How can an antibody grip a surface that mixes greasy side chains, charged groups and exposed backbone? Burying the first is rewarding, but polar groups stripped of water need new partners. The target here, a DUF3303 domain-containing protein from Methanosarcinaceae, poses this problem across its strands, a helix and nearby loops.

Target sequence: MLYMEIITWDPKDDMETAKRYAEWKPPEGYNVLGVWNDIASCRVFILSEVDNAEAYAAATLPWRDITRCETVLVMENDKFMEIAAKFGEM

Starting antibody Fv: VH: EVQLVQSGAEVKKPGESLKISCKGSGYTFTNYWVGWVRQMPGKGLEWMGDIYPKYNLITYSEKFKVQVTISADKSISTAYLQWSSLKASDTAMYYCARGLREKGGIDYKILEYWGQGTLVTVSS VL: DIVMTQTPLSLSVTPGQPASISCRSSQSPPDGFDPPTYHWYLQKPGQSPQLLIYKVSNRASGVPDRFSGSGSGTDFTLKISRVEAEDVGVYYCSQSSVSSATFGQGTKVEIK

Computed backbone of the complex, before any changes:
């Protein structure tokens, strides 16, 4: 399934977070598809395809000491509109 | 066996449109990034952009993002590169290539399998 | 954009002798949340490019062990322990990340 991870950290940890991320390797089953930085704030948006809960946990648990992660289930707009149209017919 | 088979050579005039194709076989097409690479005559390699067909996720090089369109048709396992109006400077060899790893990770722009190339010649 | 600079641009090697190609990235890896990884490709005369080395030091499938990659920070090296006639062509270093990919300008390797 396709997810958007919204990862936030405190400004005082900005350099440490960036340094740790540069050395970080995504675990098996956590597939990074896009990375967008919030220019004005200490957070990053990661588009991912995650195979299972174990992969998600392996990707996020090592970061609980320094970041906060919000995970949102997402879908490409055209596919969502197609699905929504079918429910409107019900 | 993994294969990327590209459409044949093209001879075009400036201002004409063109769509070239790259058909993938021997693997799950939608689970791999497909990249497009330009090689101008006698020059090096230039990454143009890529597509992850499963979610229609497209990344362009800044140089090419207003010059070409990348797309895919999942039903026939085919990626496309297209121009709306060719220029003489578009004369080049164009390669498609598949990423190293199924479902990407951060390894998907590591280009493991390459098509045979499509020579595009644009001359008046 | 990250610029990959190769040296030398041309290399003429006696068969059986070692060869070394250097590549330098314009940007240090720990500079944000989209860190690059570094690779090497070979384009033999009249052929499509082929992956040789990925992520600095990993040989691609079918690549002979006379090819090795090394490096750290912004400086990377491809070494061929003993050059063979089949090794002629243009060698490209490359970087890639989630958002981008770039190639070096190429190093032409010839047998003299």
């Amino acid at each position: 399934m396709l997810y958007m991870e919204i990862i936030t950290w405190d400004p005082k940890d900005d350099m440490e977070t960036a340094k740790r991320y540069a050395e970080w390797k995504p675990p098996e089953g956590y597939n990074v598809l896009g990375v967008w930085n919030d220019i004005a704030s200490c957070r990053v948006f990661i588009l991912s395809e995650v195979d299972n809960a174990e992969a998600y946990a392996a990707a996020t648990l090592p970061w609980r000491d320094i970041t906060r992660c919000e995970t949102v289930l997402v879908m490409e707009n055209d596919k969502f509109m197609e699905i929504a149209a079918k429910f409107g017919e019900m | 066996e993994v294969q990327l088979v590209q459409s044949g050579a093209e001879v075009k005039k400036p201002g004409e449109s063109l769509k070239i194709s790259c058909k993938g076989s021997g693997y799950t097409f939608t689970n791999y990034w497909v990249g497009w690479v330009r090689q101008m005559p006698g020059k090096g390699l230039e990454w143009m952009g890529d597509i992850y067909p499963k979610y229609n996720l497209i990344t362009y090089s800044e140089k090419f993002k207003v010059q070409v369109t990348i797309s895919a048709d999942k039903s026939i396992s085919t990626a496309y590169l297209q121009w709306s109006s060719l220029k003489a400077s578009d004369t080049a060899m164009y390669y498609c290539a598949r990423g190293l790893r199924e479902k990407g990770g951060i390894d998907y722009k590591i280009l493991e399998y390459w098509g045979q190339g499509t020579l595009v010649t644009v001359s008046s | 954009d990250i610029v990959m600079t190769q040296t030398p641009l041309s290399l003429s090697v006696t068969p059986g002798q070692p060869a070394s190609i250097s590549c330098r990235s314009s940007q240090s890896p720990p500079d944000g949340f989209d860190p690059p990884t570094y690779h090497w490709y070979l384009q033999k005369p009249g052929q499509s490019p082929q992956l040789l080395i990925y992520k600095v030091s990993n040989r691609a499938s079918g690549v002979p062990d006379r090819f090795s990659g090394s490096g750290s920070g912004t400086d990377f090296t491809l070494k061929i322990s003993r050059v063979e006639a089949e090794d002629v062509g243009v060698y490209y270093c490359s970087q890639s990340s989630v958002s981008s990919a770039t190639f070096g300008q190429g190093t032409k390797v010839e047998i003299k």

HC and LC mark the binder's heavy and light chains, and residues are numbered sequentially along each chain, not by an antibody scheme. All structures and binding changes come from computation, not from laboratory measurement. Each candidate is compared with the parent, the best design so far.

What happens when HC L57E puts a charge in CDR-H2?

Prediction: The swap is predicted to weaken binding. HC Leu57 rests against the target's strand residues Leu33 and Leu47, which probably make poor neighbors for a carboxylate. The candidate has no reliable pose to confirm this.

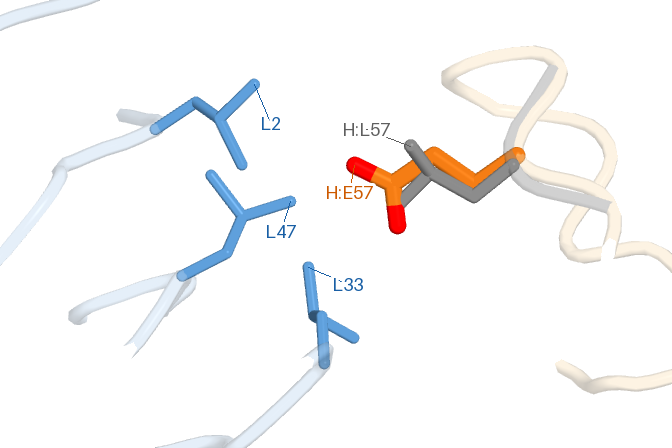
HC L57E laid onto the parent's pose, with the old side chain gray, the new one orange, and target Leu2, Leu33 and Leu47 blue. Only one of the repeated predictions is pictured each time, with dashes for its possible hydrogen bonds; the text counts only contacts that most of the models share.

How do LC G32F and LC V98P fare together?

Prediction: They underperform in silico, with no dependable pose. In the parent, LC Gly32 grazes target Tyr21, while LC Val98 in CDR-L3 lies against target Val32, Gly34 and Val35. Either added bulk or a constrained backbone could be responsible.

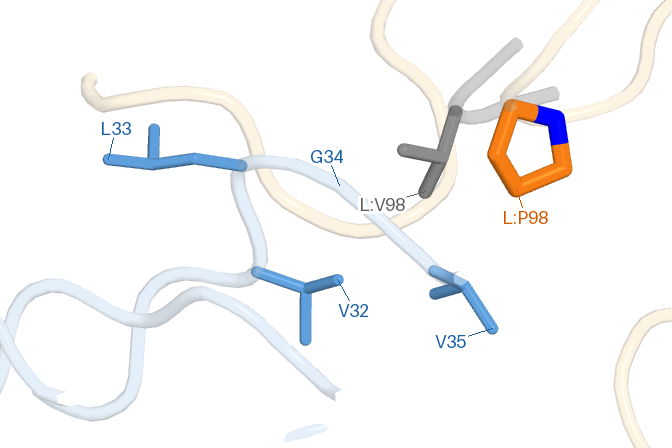
LC V98P beside target Val32, Leu33, Gly34 and Val35.

What does LC F33R do in CDR-L1?

Prediction: The predicted effect is negative. LC Phe33 nestles among target Trp9, Thr17, Ala18, Tyr21 and Val44, and its backbone hydrogen-bonds to Tyr21. Arginine cannot be placed confidently, but its charge likely suits this largely nonpolar pocket poorly.

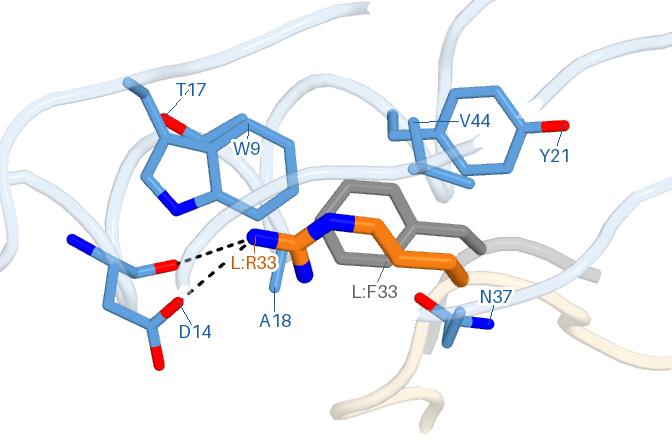
LC F33R with target Trp9, Thr17, Ala18, Tyr21 and Val44.

What about LC F33Y combined with LC G32R?

Prediction: The pair is computed to be unfavorable, and its pose is uncertain. Tyrosine keeps the ring but brings a hydroxyl to the pocket, while arginine replaces a flexible glycine near target Tyr21. Their effects cannot be separated.

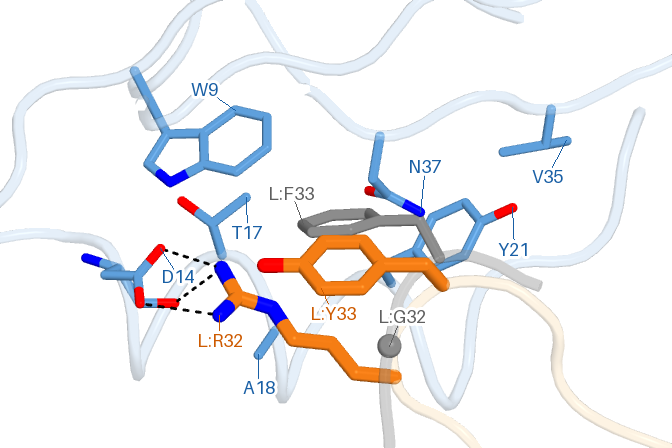
LC F33Y and LC G32R with target Trp9, Thr17, Ala18 and Tyr21.

And LC G32F alone?

Prediction: It is predicted to be tolerated, and the parent stays. The ring meets target Ala18, where glycine only brushed Tyr21, without evident benefit. This points to LC V98P as the likelier liability in the earlier pair.

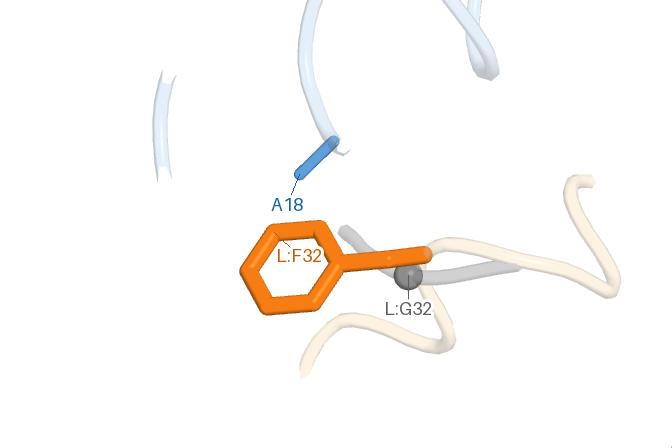
LC G32F beside target Ala18.

What follows from HC K103N with LC F33W?

Prediction: This candidate is predicted to be damaging. HC Lys103 in CDR-H3 forms a salt bridge with target Asp51, and both touches Asn31 and bonds to it through its backbone. Asparagine lacks the charge, and tryptophan may crowd the pocket, but no trustworthy pose distinguishes these explanations.

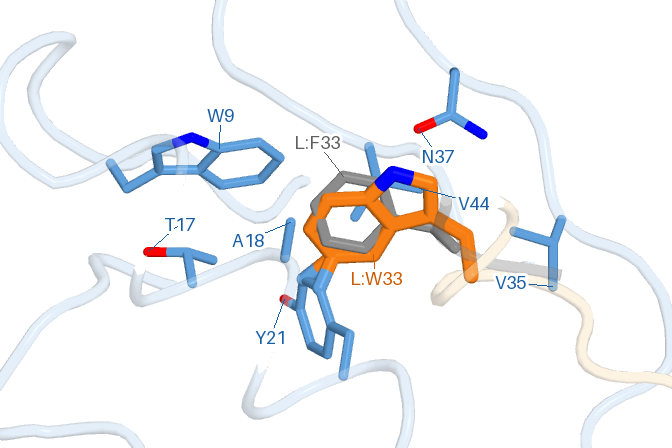
LC F33W with target Trp9, Thr17, Ala18, Tyr21 and Val44.

Suppose HC K103G comes with LC P30Q?

Prediction: Binding is predicted to weaken, and the pose is unresolved. Glycine cannot keep the bridge to target Asp51, and glutamine replaces a proline resting on target Ala22. Either swap might also loosen its loop.

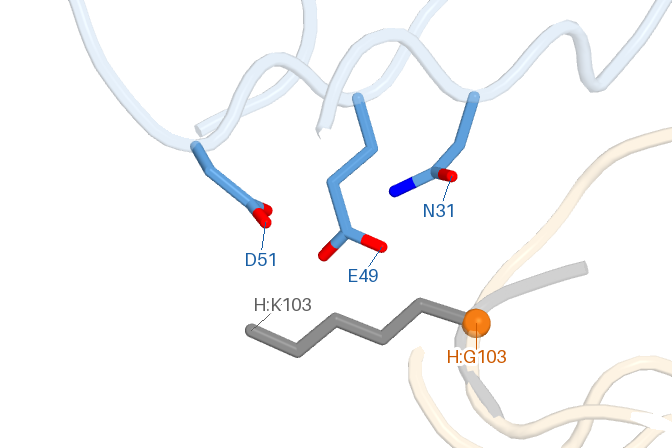
HC K103G with target Asn31, Glu49 and Asp51.

How does HC Y52L with LC P30D compare?

Prediction: The predicted effect is neutral, so neither swap is kept. Leucine preserves the tyrosine's contact with target Leu33 but loses its hydrogen bond to Glu49. Aspartate scarcely reaches target Ala22, and LC Phe33 loses touch with target Val44. These contacts appear dispensable here.

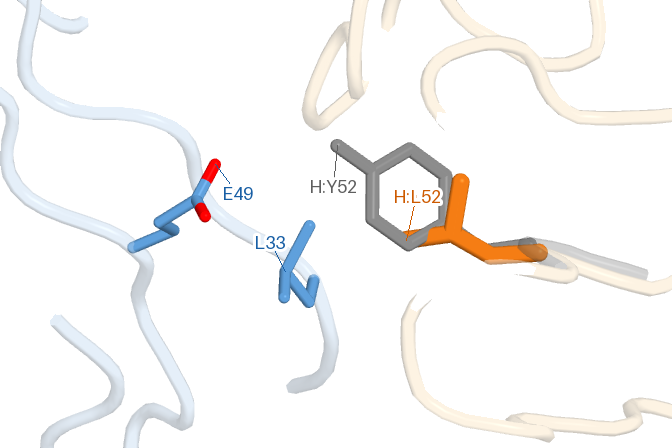
HC Y52L beside target Leu33 and Glu49.

What if HC L57G accompanies HC Y108M?

Prediction: The candidate underperforms in silico and cannot be posed reliably. The swaps remove the leucine covering target Leu33 and Leu47, and the tyrosine that touches target Val32 and bonds to its backbone. Either loss could matter.

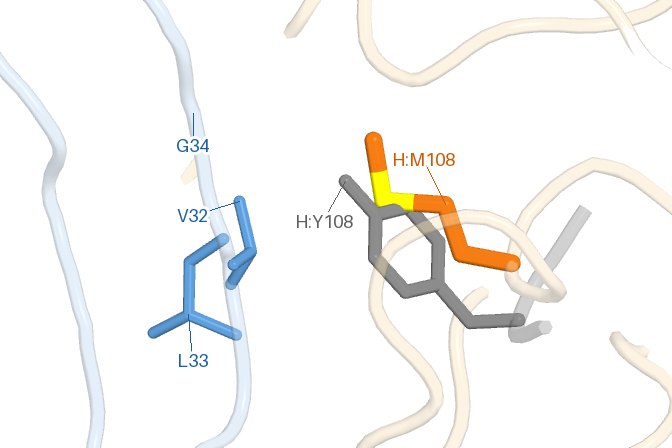
HC Y108M with target Val32, Leu33 and Gly34.

What comes of LC D31Y and LC Y38F, both in CDR-L1?

Prediction: Together they are predicted to be advantageous, and the candidate becomes the parent. Neither position steadily touches the target before or after, and LC Phe33 loses its backbone bond to target Tyr21. The contacts do not explain the gain.

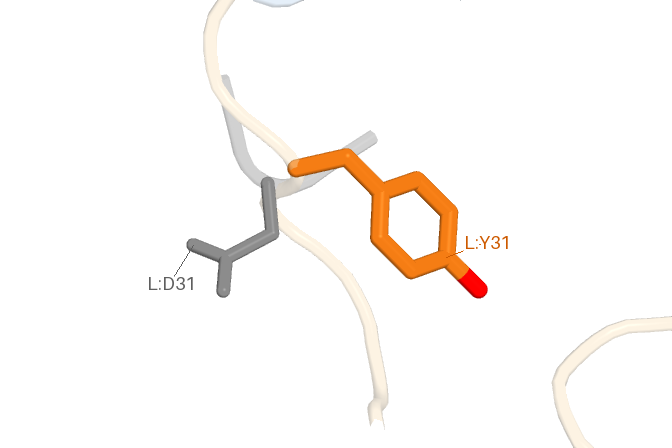
LC D31Y, with no target residue close enough to draw.

How does this parent respond to LC F33L?

Prediction: The swap is computed to be unfavorable. Leucine is still hydrophobic, so the pocket between target Trp9 and Tyr21 may need phenylalanine's size and flat shape too. The new pose is uncertain.

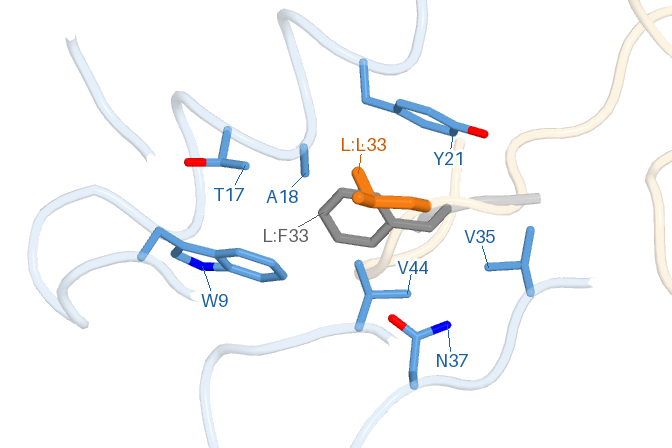
LC F33L with target Trp9, Thr17, Ala18, Tyr21 and Val44.

And to LC F33S?

Prediction: The predicted effect is strongly negative, again without a credible pose. Small, polar serine would presumably leave most of the ring's space empty.

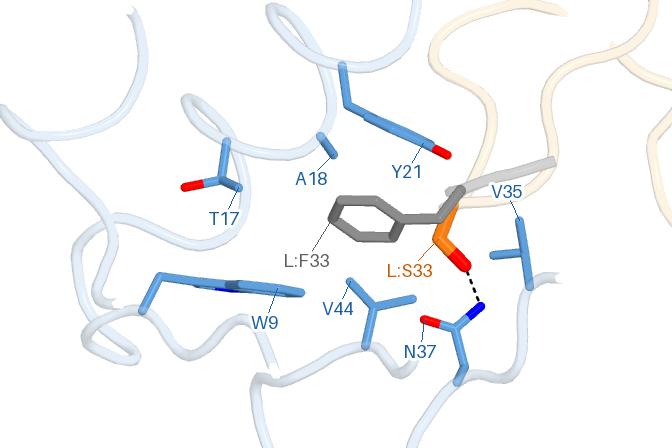
LC F33S with target Trp9, Thr17, Ala18, Tyr21 and Val44.

What happens when HC G105P places proline in CDR-H3?

Prediction: It is predicted to be tolerated, and is not carried forward. Glycine's backbone bond to target Asn31 gives way to contact with target Pro26, while HC Tyr108 gains contact with target Val32. The exchange seems roughly even.

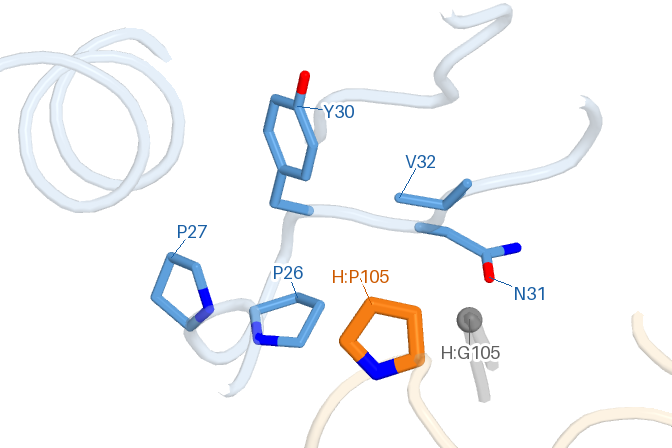
HC G105P with target Pro26, Pro27, Tyr30, Asn31 and Val32.

What if LC D34N and LC T37E relocate a negative charge within CDR-L1?

Prediction: The candidate far outperforms the parent in silico and replaces it. LC position 34 still only skims target Tyr21, and LC position 37 still lacks steady contact. Elsewhere, HC Arg101 now touches target Asn31, and the backbones of HC Glu102 and Gly104 bond to it. HC Tyr52 loses its bond to that residue, while HC Lys54 and Tyr55 lose packing against target Glu49 and Leu33, respectively. The benefit may be indirect, through a reseated CDR-H3, and neither swap can be credited alone.

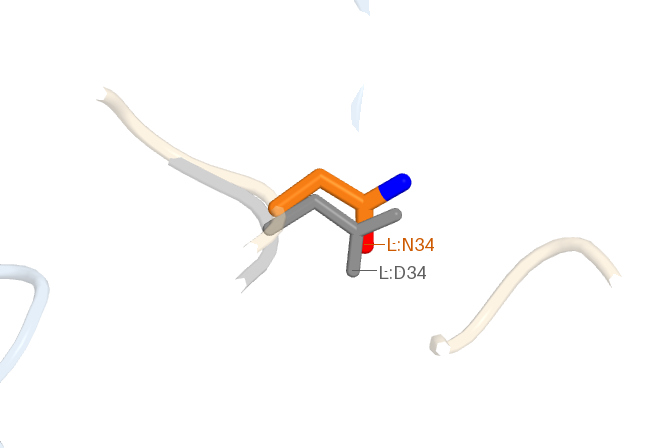
LC D34N, with no target residue near enough to show.

What does HC G99L do at the base of CDR-H3?

Prediction: It is predicted to strengthen binding and joins the parent. Neither glycine nor leucine steadily contacts the target. LC Tyr31 loses a contact with target Met15, and LC Phe33 a backbone bond to target Tyr21, both present in the preceding parent. Leucine might brace the loop, but the contacts offer no explanation.

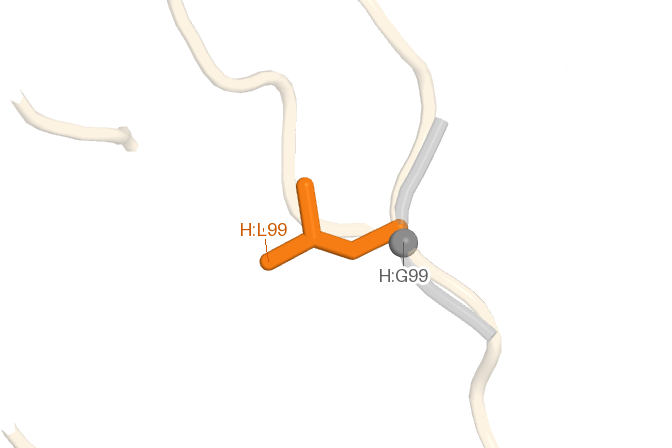
HC G99L, with no target residue within drawing range.

What about HC D107S, further along that loop?

Prediction: The swap is predicted to be severely damaging. HC Asp107 hydrogen-bonds to target Asn31, pairs backbone to backbone with Val32 and touches Leu33. Serine holds none of these steadily. HC Glu102 also loses its bond to target Asn31, and CDR-H2 contacts shift, suggesting that aspartate positions CDR-H3 along the strand.

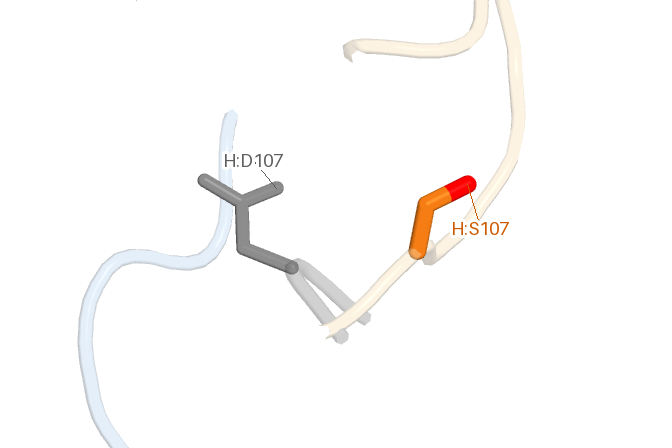
HC D107S, with the parent laid onto the new pose and no target residue close enough to draw.

How does LC V98D fare in CDR-L3?

Prediction: It is computed to be highly unfavorable. Aspartate keeps valine's contacts with target Gly34 and Val35 and adds a hydrogen bond to the Val35 backbone, but loses Leu33, as does HC Asp107. The new bond probably cannot repay the cost of partly burying a charge.

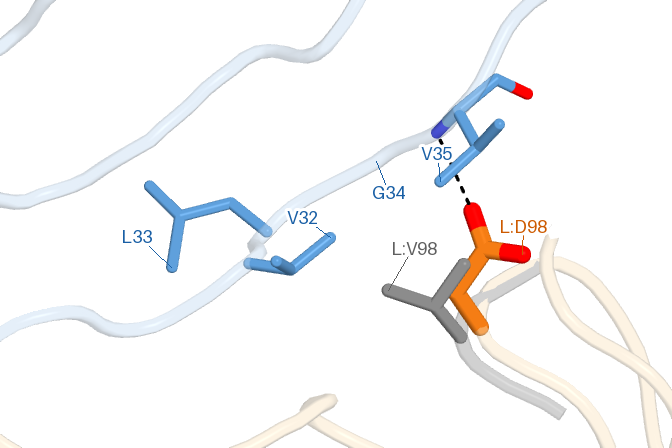
LC V98D beside target Val32, Leu33, Gly34 and Val35.

The best design carries HC G99L with LC D31Y, D34N, T37E and Y38F. It far outperforms the start in silico, and its interface is modelled with confidence.

Final sequence: VH: EVQLVQSGAEVKKPGESLKISCKGSGYTFTNYWVGWVRQMPGKGLEWMGDIYPKYNLITYSEKFKVQVTISADKSISTAYLQWSSLKASDTAMYYCARLLREKGGIDYKILEYWGQGTLVTVSS VL: DIVMTQTPLSLSVTPGQPASISCRSSQSPPYGFNPPEFHWYLQKPGQSPQLLIYKVSNRASGVPDRFSGSGSGTDFTLKISRVEAEDVGVYYCSQSSVSSATFGQGTKVEIK

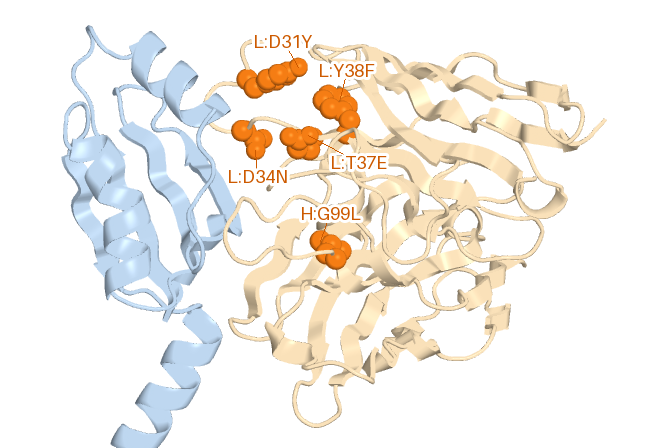
The final complex, with the target pale blue, the binder pale orange and side chains that differ from the start as orange spheres.

For this target, the predictions favor phenylalanine at LC 33, filling the pocket by target Trp9 and Tyr21, and nonpolar side chains against the strands, as at LC Val98 and HC Leu57. They also favor HC Asp107 within a CDR-H3 whose backbone bonds to target Tyr30, Asn31 and Val32. In the final model, HC Lys54, Arg101, Tyr52 and Tyr55 give target Glu49 charged and hydrogen-bonding partners, though the Tyr52 bond appears optional. Avoid charges at the nonpolar contacts, replacements for the phenylalanine and shortening the aspartate to serine. With those anchors held, the predicted gains come from CDR-L1 and CDR-H3 positions that have little direct contact with the target.